Shaping a nanobody against the Spo0A C-terminal domain

The binder covers a mostly helical surface of a sporulation initiation factor Spo0A C-terminal domain-containing protein, where hydrophobic side chains lie alongside acidic residues and histidines. The structures and binding effects described here all come from computation, and none has been measured.

Target sequence: MSMMSIYQKIAEAHGVSAEEVKKDMQAAIDHAYKSKHKSGIEKAYLNSVPRKGEIPTPEEFIVYAVRQMKKDS

Starting nanobody: QVQLVESGGGLVQAGGSLRLSCAASGFSSYIPRLHWYRQAPGKEREWVAAIRLGDGSTHYADSVKGRFTISRDNAKNTVYLQMNSLKPEDTAVYYCNVFVLQLGRGFGHYWGQGTQVTVSS

In silico complex, binder last:
């Protein structure tokens, strides 16, 4: 499933564009990485997400999250 | 732990007004946007309105534009839906919903239990 397909499915459920979904997801990720009050578990999770920059893109984050779900199933 | 609670529903005559509230609690994550949906008996759930919590911008379904207003109270962590000029077609259970990041789980939808709005003719 492509990233555009994921954004479009969420966008349909929320009455917004795929671009707005991507923007909202990035805002939530940014907030999580910039938070001062992370637990040790949260820090370990965030540090494990592969990324090119300081903060992952929604694509990088979702790829990691999907891989973690497959390992559990 | 995370919870959305809708309130303010009831029975009202056509042409009347109601104000719904959605109180969010237990969310440690940033909530980018809050939505109102509604579902009438025998119909699919329908998106109604949204507010972007970062900048306060609002969006509405065509069926409610000019009649419904979504707003927020920054001090109370509460979002409102002011419904004016109500019609029998507005009869439904109204839900609030957020799409948020939960670390360890990813992104997910969270729904309130809903509040019934009945508009009599």
């Amino acid at each position: 499933m492509s990233m555009m397909s994921i954004y479009q499915k969420i966008a349909e459920a929320h009455g917004v564009s795929a671009e707005e979904v991507k923007k909202d997801m990035q805002a939530a990720i940014d907030h999580a990485y910039k938070s001062k009050h992370k637990s040790g578990i949260e820090k370990a999770y965030l540090n494990s997400v592969p990324r090119k920059g300081e903060i992952p893109t929604p694509e990088e984050f979702i790829v990691y999250a999907v891989r973690q779900m497959k390992k559990d199933s | 732990q995370v919870q959305l609670v809708e309130s303010g529903g009831g029975l009202v005559q056509a042409g009347g007004s109601l104000r719904l509230s959605c109180a969010a609690s237990g969310f440690s994550s940033y909530i980018p946007r809050l939505h109102w949906y509604r579902q009438a008996p025998g119909k699919e759930r329908e998106w109604v309105a949204a507010i972007r919590l970062g900048d306060g911008s609002t969006h509405y379904a065509d069926s409610v534009k000019g009649r419904f207003t979504i707003s927020r109270d920054n001090a109370k962590n509460t979002v409102y839906l002011q419904m004016n000029s109500l019609k029998p077609e507005d009869t439904a259970v109204y839900y609030c919903n957020v799409f948020v990041l939960q670390l360890g789980r990813g992104f997910g939808h969270y729904w309130g239990q809903g509040t019934q709005v009945t508009v009599s003719s």

Numbering runs sequentially along each chain, without an antibody scheme. Replacements are always in the binder, and each mutant is built on and compared with the parent, the best design so far.

1. R33 in CDR1 forms salt bridges with target E20 and D24, while F99 in CDR3 rests on target I10 and M25. Would you expect R33→H with F99→Y to destabilise the complex? Yes, it is likely destabilised. No reliable pose emerges; losing the positive charge or bringing a hydroxyl near hydrophobic residues could be responsible.

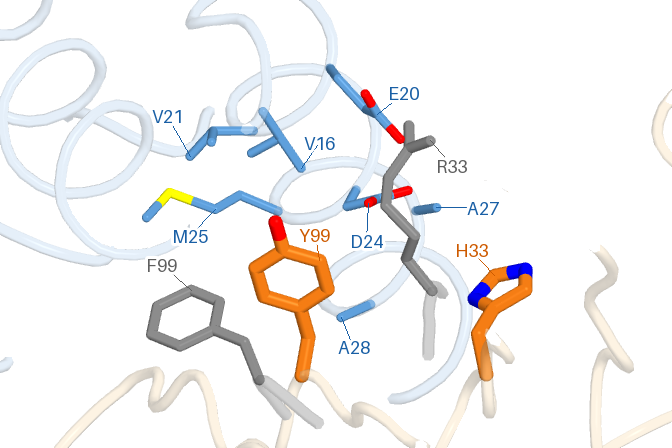
R33→H and F99→Y near target E20, D24 and M25, with old side chains gray, new ones orange and target residues blue. These views use one predicted model apiece and draw its polar contacts as dashes; the discussion ignores those that don't recur across predictions.

2. In CDR3, L103 touches target E42 and L46, and G104 grazes target Y45. Would L103→V with G104→M tighten or loosen the grip? Tighten it, the model predicts. V103 adds target Y45 to its contacts, and M104 lies against target I41 and Y45, probably burying more hydrophobic surface. This becomes the parent.

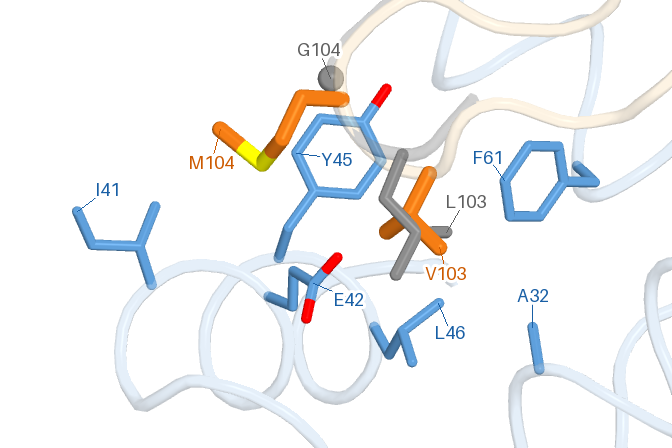
L103→V and G104→M near target I41, E42, Y45 and L46.

3. CDR1's P32 touches target D24, H35 hydrogen-bonds to target H14, and CDR3's F107 covers target M25, A28 and I29. Is binding lost with P32→N, H35→Y and F107→W? Yes, predicted binding declines. N32 gains a hydrogen bond to the target backbone, but Y35 only leans on target H14 and W107 misses target I29. Those losses may outweigh the gain.

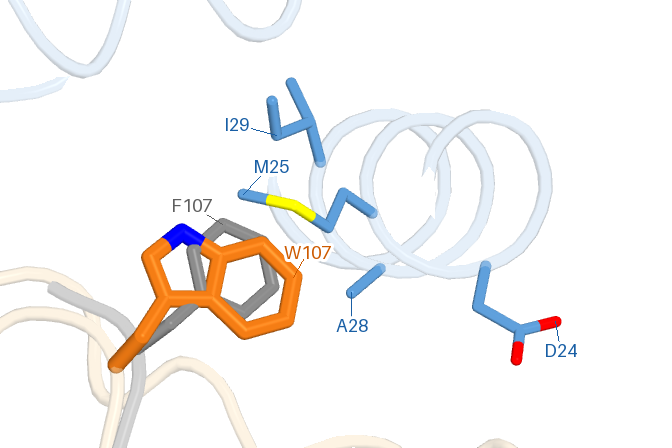
F107→W near target M25, A28 and I29.

4. Y30 in CDR1 sits against target A27 and H31; N97 in CDR3 skims target H14. Should Y30→L with N97→E be considered a gain-of-binding mutant? No, predicted binding falls sharply. Without a dependable pose, the missing ring and the added charge remain equal suspects.

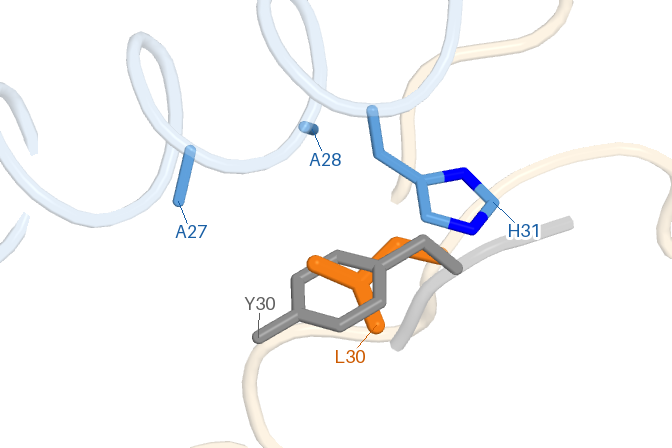
Y30→L near target A27, A28 and H31.

5. CDR3's L101 nestles among target A28, I29 and F61, with Y30 still on target A27 and H31. Would you expect Y30→R with L101→M to destabilise the complex? Yes, severely, according to the model, which cannot place the binder with confidence. Both new chains are flexible and may fit less snugly.

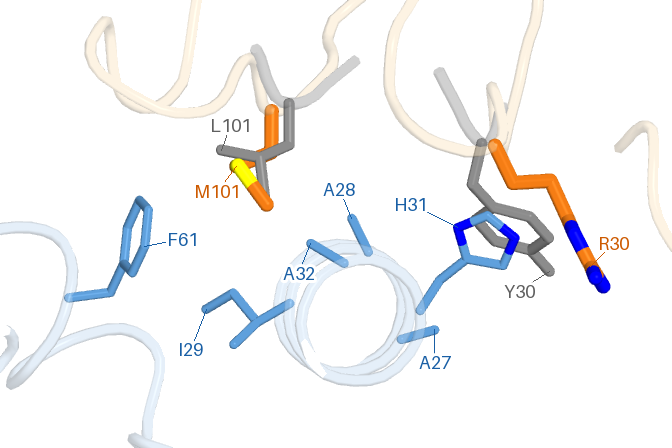
Y30→R and L101→M near target I29, H31 and F61.

6. P32 touches target D24 and N97 skims target H14, while L34 in CDR1 and G54 in CDR2 have no lasting contact. Would P32→A, L34→A, G54→L and N97→H tighten or loosen the grip? The predicted grip tightens. L54 reaches target K23 and A27, and the pose shifts: binder S28 hydrogen-bonds to target E42, while binder Y30 trades target A27 for target A32. The added packing and repositioning may both help, despite some lost contacts. All four replacements carry forward.

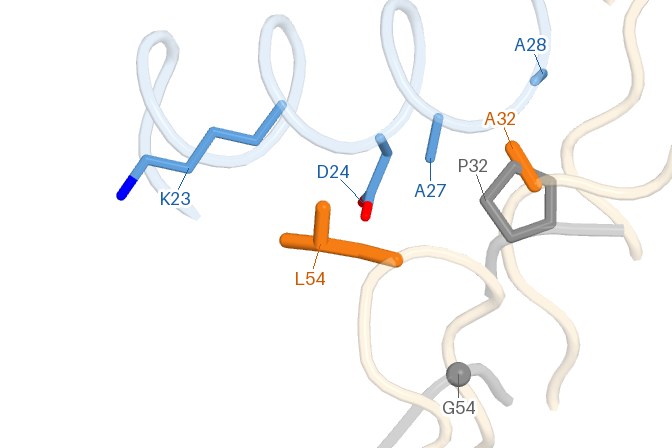
P32→A and G54→L near target K23, D24 and A27.

7. Binder A32 touches target D24, and F107 covers target M25, A28 and I29. Is binding lost with A32→P and F107→Y? Yes, modelled binding drops steeply. P32 adds target A28, but Y107 keeps only target M25. A hydroxyl may be unwelcome on this hydrophobic patch, though the proline could share the blame.

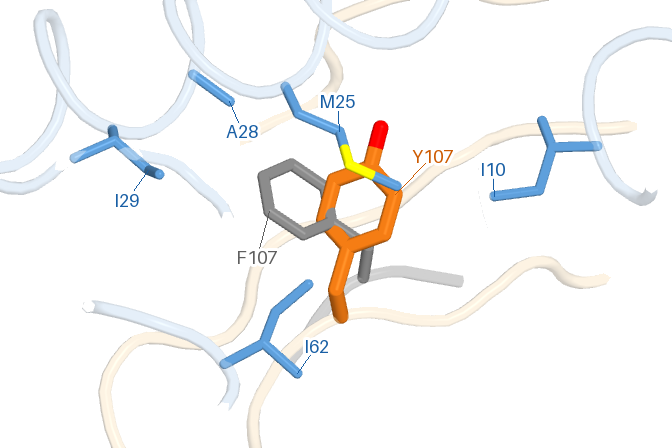
F107→Y near target M25, A28 and I29.

8. R33 now pairs with target D24, and M104 lies on target I41 and Y45. Should R33→H with M104→L count as a gain-of-binding mutant? No, it is predicted to lose binding. L104 keeps the same partners, whereas H33 offers a hydrogen bond in place of the salt bridge, suggesting that the charge matters.

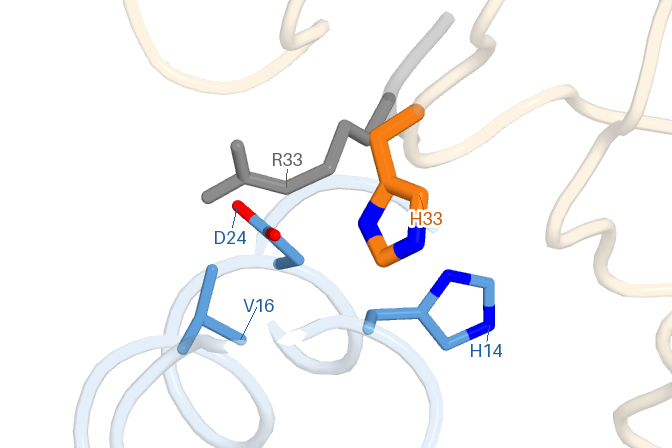
R33→H near target H14, V16 and D24.

9. R33 pairs with target D24, L54 touches target K23 and A27, and L101 and F107 share target A28 and I29. Would you expect R33→N, L54→F, L101→M and F107→V to destabilise the complex? Yes, it is likely much less stable. No convincing pose is found, perhaps because a charge disappears just as the hydrophobic contacts are reshaped.

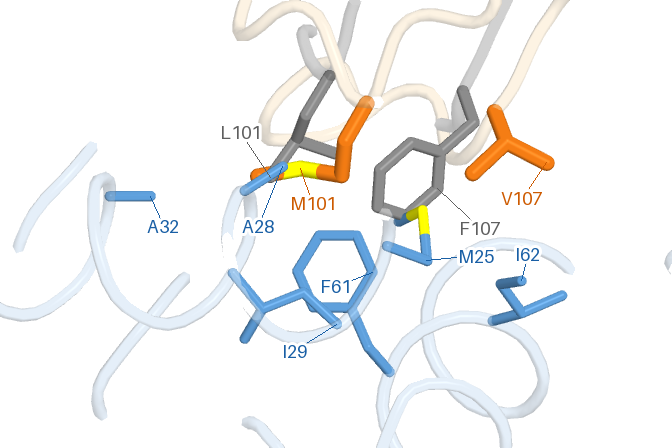
L101→M and F107→V near target M25, I29 and F61.

10. Y30 spans target H31, A32 and S35 and hydrogen-bonds to target E42. CDR2's L53 touches target A27, A28 and H31, and V103 meets target E42, Y45 and L46. Would Y30→G, L53→F and V103→A tighten or loosen the grip? Loosen it greatly, by prediction. The pose is uncertain, but shrinking positions 30 and 103 plausibly strips away useful packing.

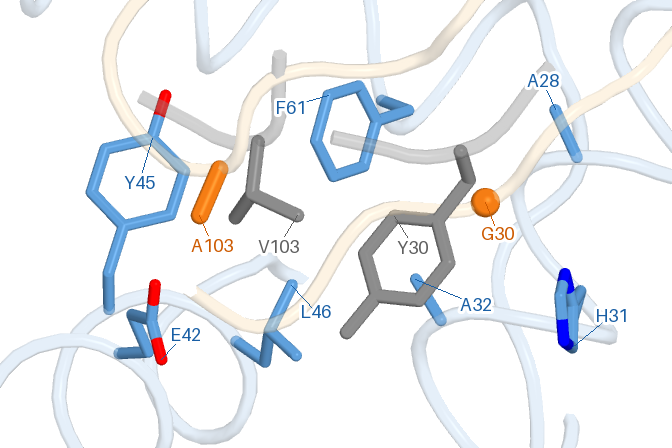
Y30→G and V103→A near target H31, E42 and Y45.

11. CDR1's S29 has no regular partner, L53 touches target A27, A28 and H31, and CDR3's H109 brushes target I10, A13 and H14. Is binding lost with S29→L, L53→Y and H109→D? No, the model predicts a gain. L29 stays clear of the target, while Y53 hydrogen-bonds to target H31 and D109 to target H14. Polar partners for these histidines may explain the improvement. This is the new parent.

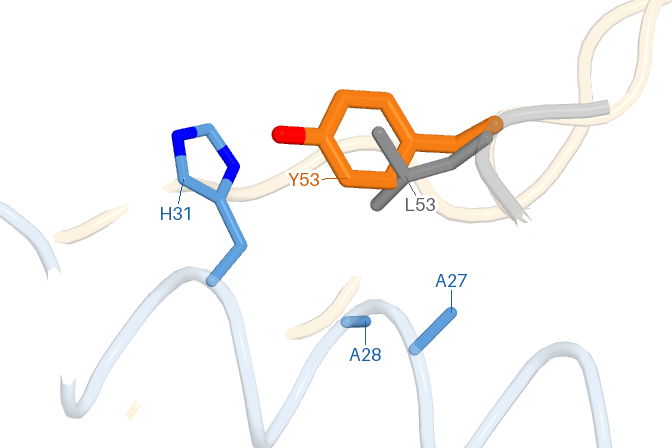
L53→Y near target A27, A28 and H31.

12. Y30 links target H31 and E42, binder A32 touches target D24, and M104 lies on target I41 and Y45. Should Y30→L, A32→F and M104→W be considered a gain-of-binding set? No, computed binding is far weaker. F32 reaches target I10 and M25 and W104 finds target Q68, but the pose shifts and binder positions 28 and 30 lose their hydrogen bonds to target E42. The added bulk may displace the loops.

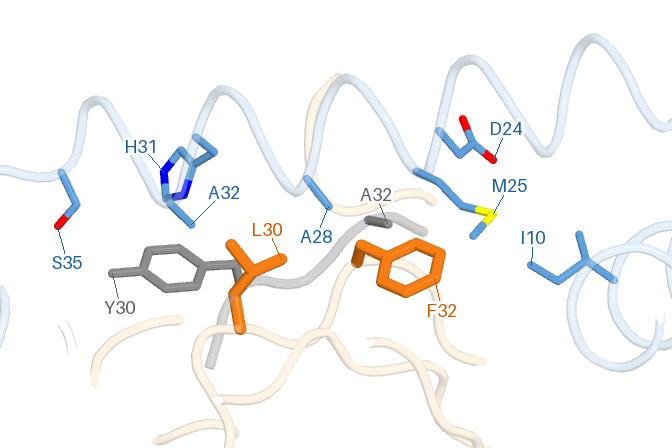
Y30→L and A32→F near target D24, M25 and H31.

13. Y53 hydrogen-bonds to target H31, L101 sits among target A28, I29 and F61, and CDR3's R105 grazes target M69. Would you expect Y53→N, L101→F and R105→N to destabilise the complex? Yes, a large loss of stability is predicted. Neither asparagine holds a contact, and F101 trades target I29 for M25. The shifted pose also separates binder S28 from target E42, so the damage probably spreads beyond the replaced sites.

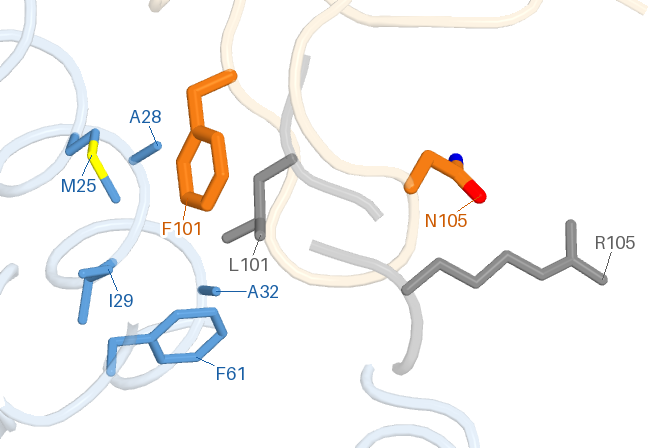
L101→F and R105→N, with target M25, I29 and F61.

14. Y30 covers target H31, A32, S35 and E42, and L54 touches target A27. Would Y30→D with L54→R tighten or loosen the grip? Likely loosen it. R54 gains a salt bridge to target D24, but D30 keeps only target H31, and binder R33 loses its bridge to target E20. The new charge pair apparently cannot compensate.

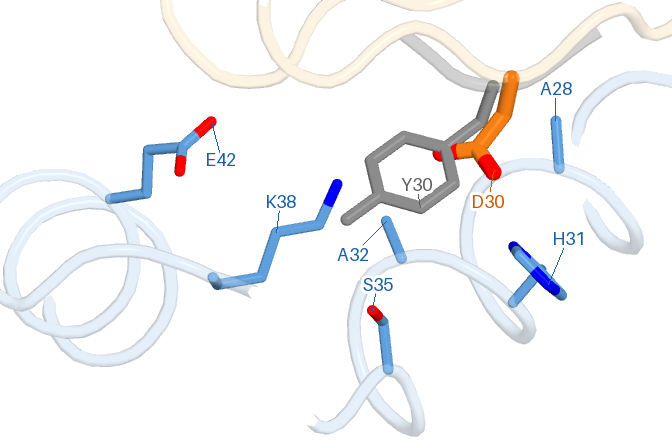
Y30→D near target H31, S35 and E42.

15. CDR2's R52 pairs with target E20 and D24, Y53 bonds to target H31, L54 touches target A27, and L101 meets target A28, I29 and F61. Is binding lost with R52→N, Y53→S, L54→W and L101→F? Yes, predicted binding declines heavily. S53 and W54 make backbone hydrogen bonds with target D24, and F101 adds target A32. However, N52 merely hydrogen-bonds to target E20, and the lost salt bridges and histidine contact may matter more.

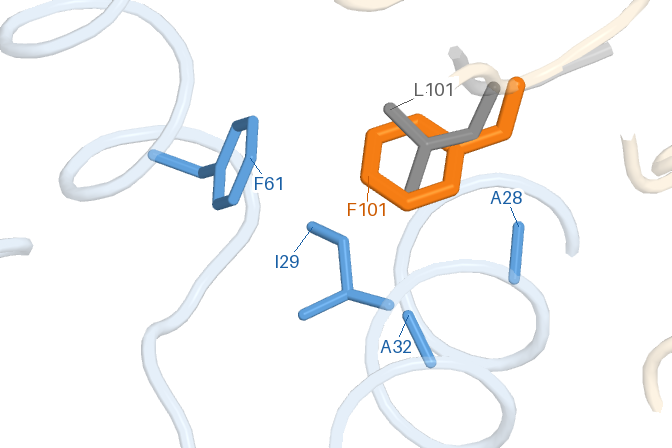
L101→F near target A28, I29, A32 and F61.

16. CDR1's F27 rests on target S39, and Y30 stretches from target H31 to E42. Should F27→S with Y30→D count as a gain-of-binding mutant? No, it is expected to bind less well. D30 hydrogen-bonds to target H31 and pairs with target K38, but leaves target E42, while S27 has no steady partner. Aromatic coverage seems worth more here than the extra salt bridge.

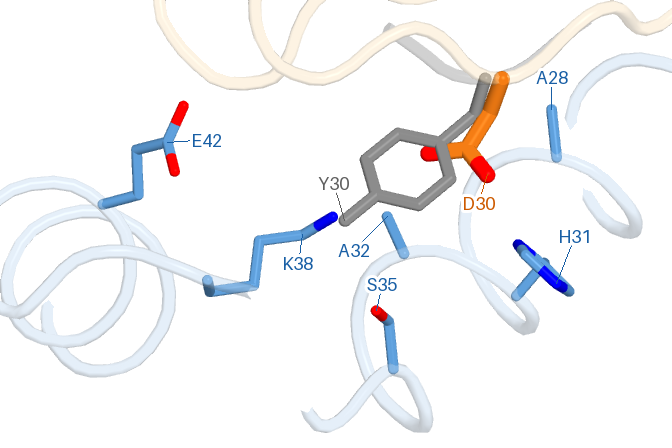
Y30→D near target H31, K38 and E42.

17. Y53 bonds to target H31, H97 skims target H14, L101 meets target A28, I29 and F61, and V103 touches target E42, Y45 and L46. Would you expect Y53→H, H97→N, L101→F and V103→S to destabilise the complex? Yes, computed stability falls. N97 and S103 hydrogen-bond to target H14 and E42 respectively, and F101 adds target A32. Yet H53 hardly reaches target H31 and S103 abandons target Y45 and L46, probably a poor exchange.

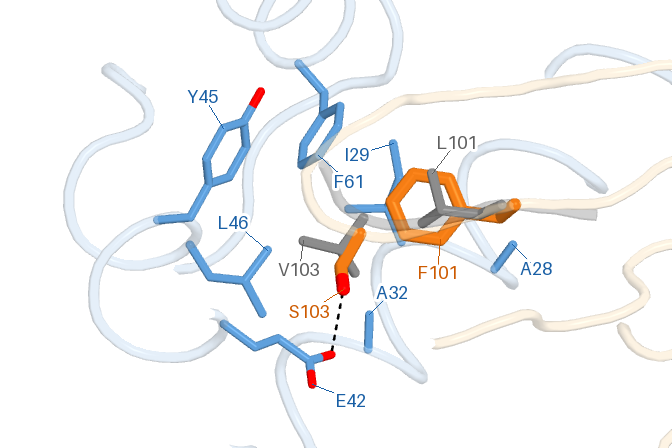
L101→F and V103→S near target E42, Y45, L46 and F61.

18. Y30 hydrogen-bonds to target E42, and R52 forms salt bridges with target E20 and D24. Would Y30→F with R52→N tighten or loosen the grip? Loosen it drastically, the model suggests, leaving no trustworthy pose. A hydroxyl and a charge vanish together, so either could be the cause.

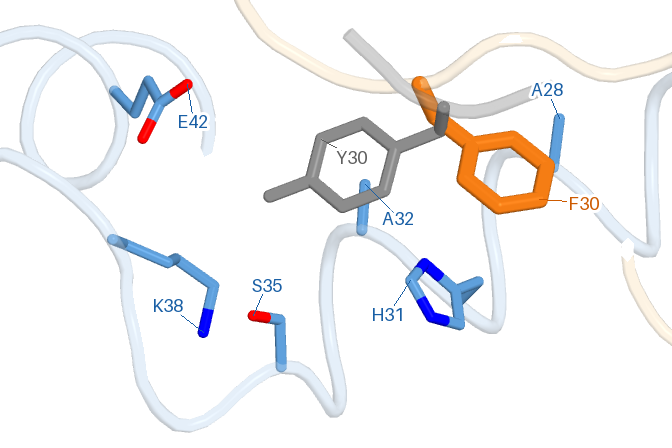
Y30→F near target H31, S35 and E42.

19. Binder A32 touches target D24, L54 touches target A27, R105 grazes target M69, and D109 hydrogen-bonds to target H14. Is binding lost with A32→P, L54→Y, R105→I and D109→A? Yes, it is predicted to weaken. P32 adds target A28 and Y54 adds target K23, while I105 stays marginal. A109 cannot keep the hydrogen bond and binder F107 slips off target A28, either of which may explain the decline.

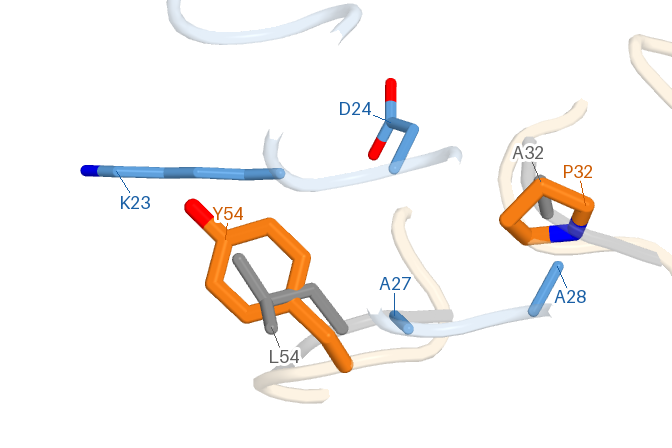
A32→P and L54→Y near target K23, D24, A27 and A28.

The best design is mutant 11, which also carries the replacements from mutants 2 and 6. It is predicted to bind far better than the starting nanobody, with moderate confidence in its interface.

Final sequence: QVQLVESGGGLVQAGGSLRLSCAASGFSLYIARAHWYRQAPGKEREWVAAIRYLDGSTHYADSVKGRFTISRDNAKNTVYLQMNSLKPEDTAVYYCHVFVLQVMRGFGDYWGQGTQVTVSS

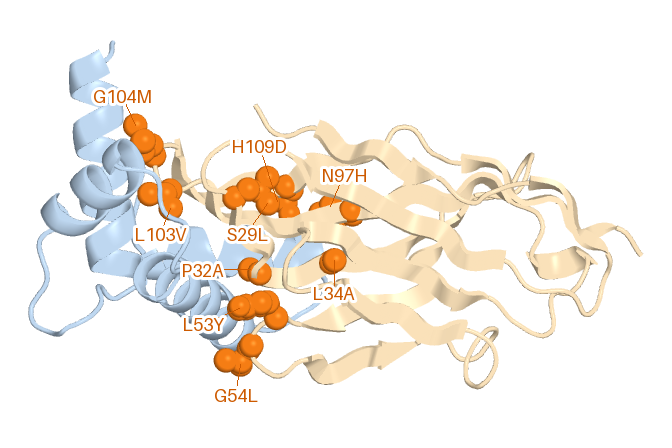
The final complex, with the target pale blue, the binder pale orange and side chains that differ from the start shown as orange spheres.

What does this target want? Every mutant combines replacements, so individual preferences are inferred. The predictions favor hydrophobic CDR3 side chains: F99, L101 and F107 over the patch around target I10, M25, A28, I29 and F61, and V103 and M104 against target I41, Y45 and L46. They favor arginines at binder positions 33 and 52, facing target E20 and D24. Around these, they favor hydrogen bonds from binder S28 and Y30 to target E42, Y53 to target H31, and D109 to target H14, with a small alanine at binder position 32 and leucine at 54.

The modelled results argue against replacing Y30, removing either acid-facing arginine, reshaping L101 or F107, or shrinking V103. New polar contacts tend not to pay when established packing or salt bridges are lost along the way.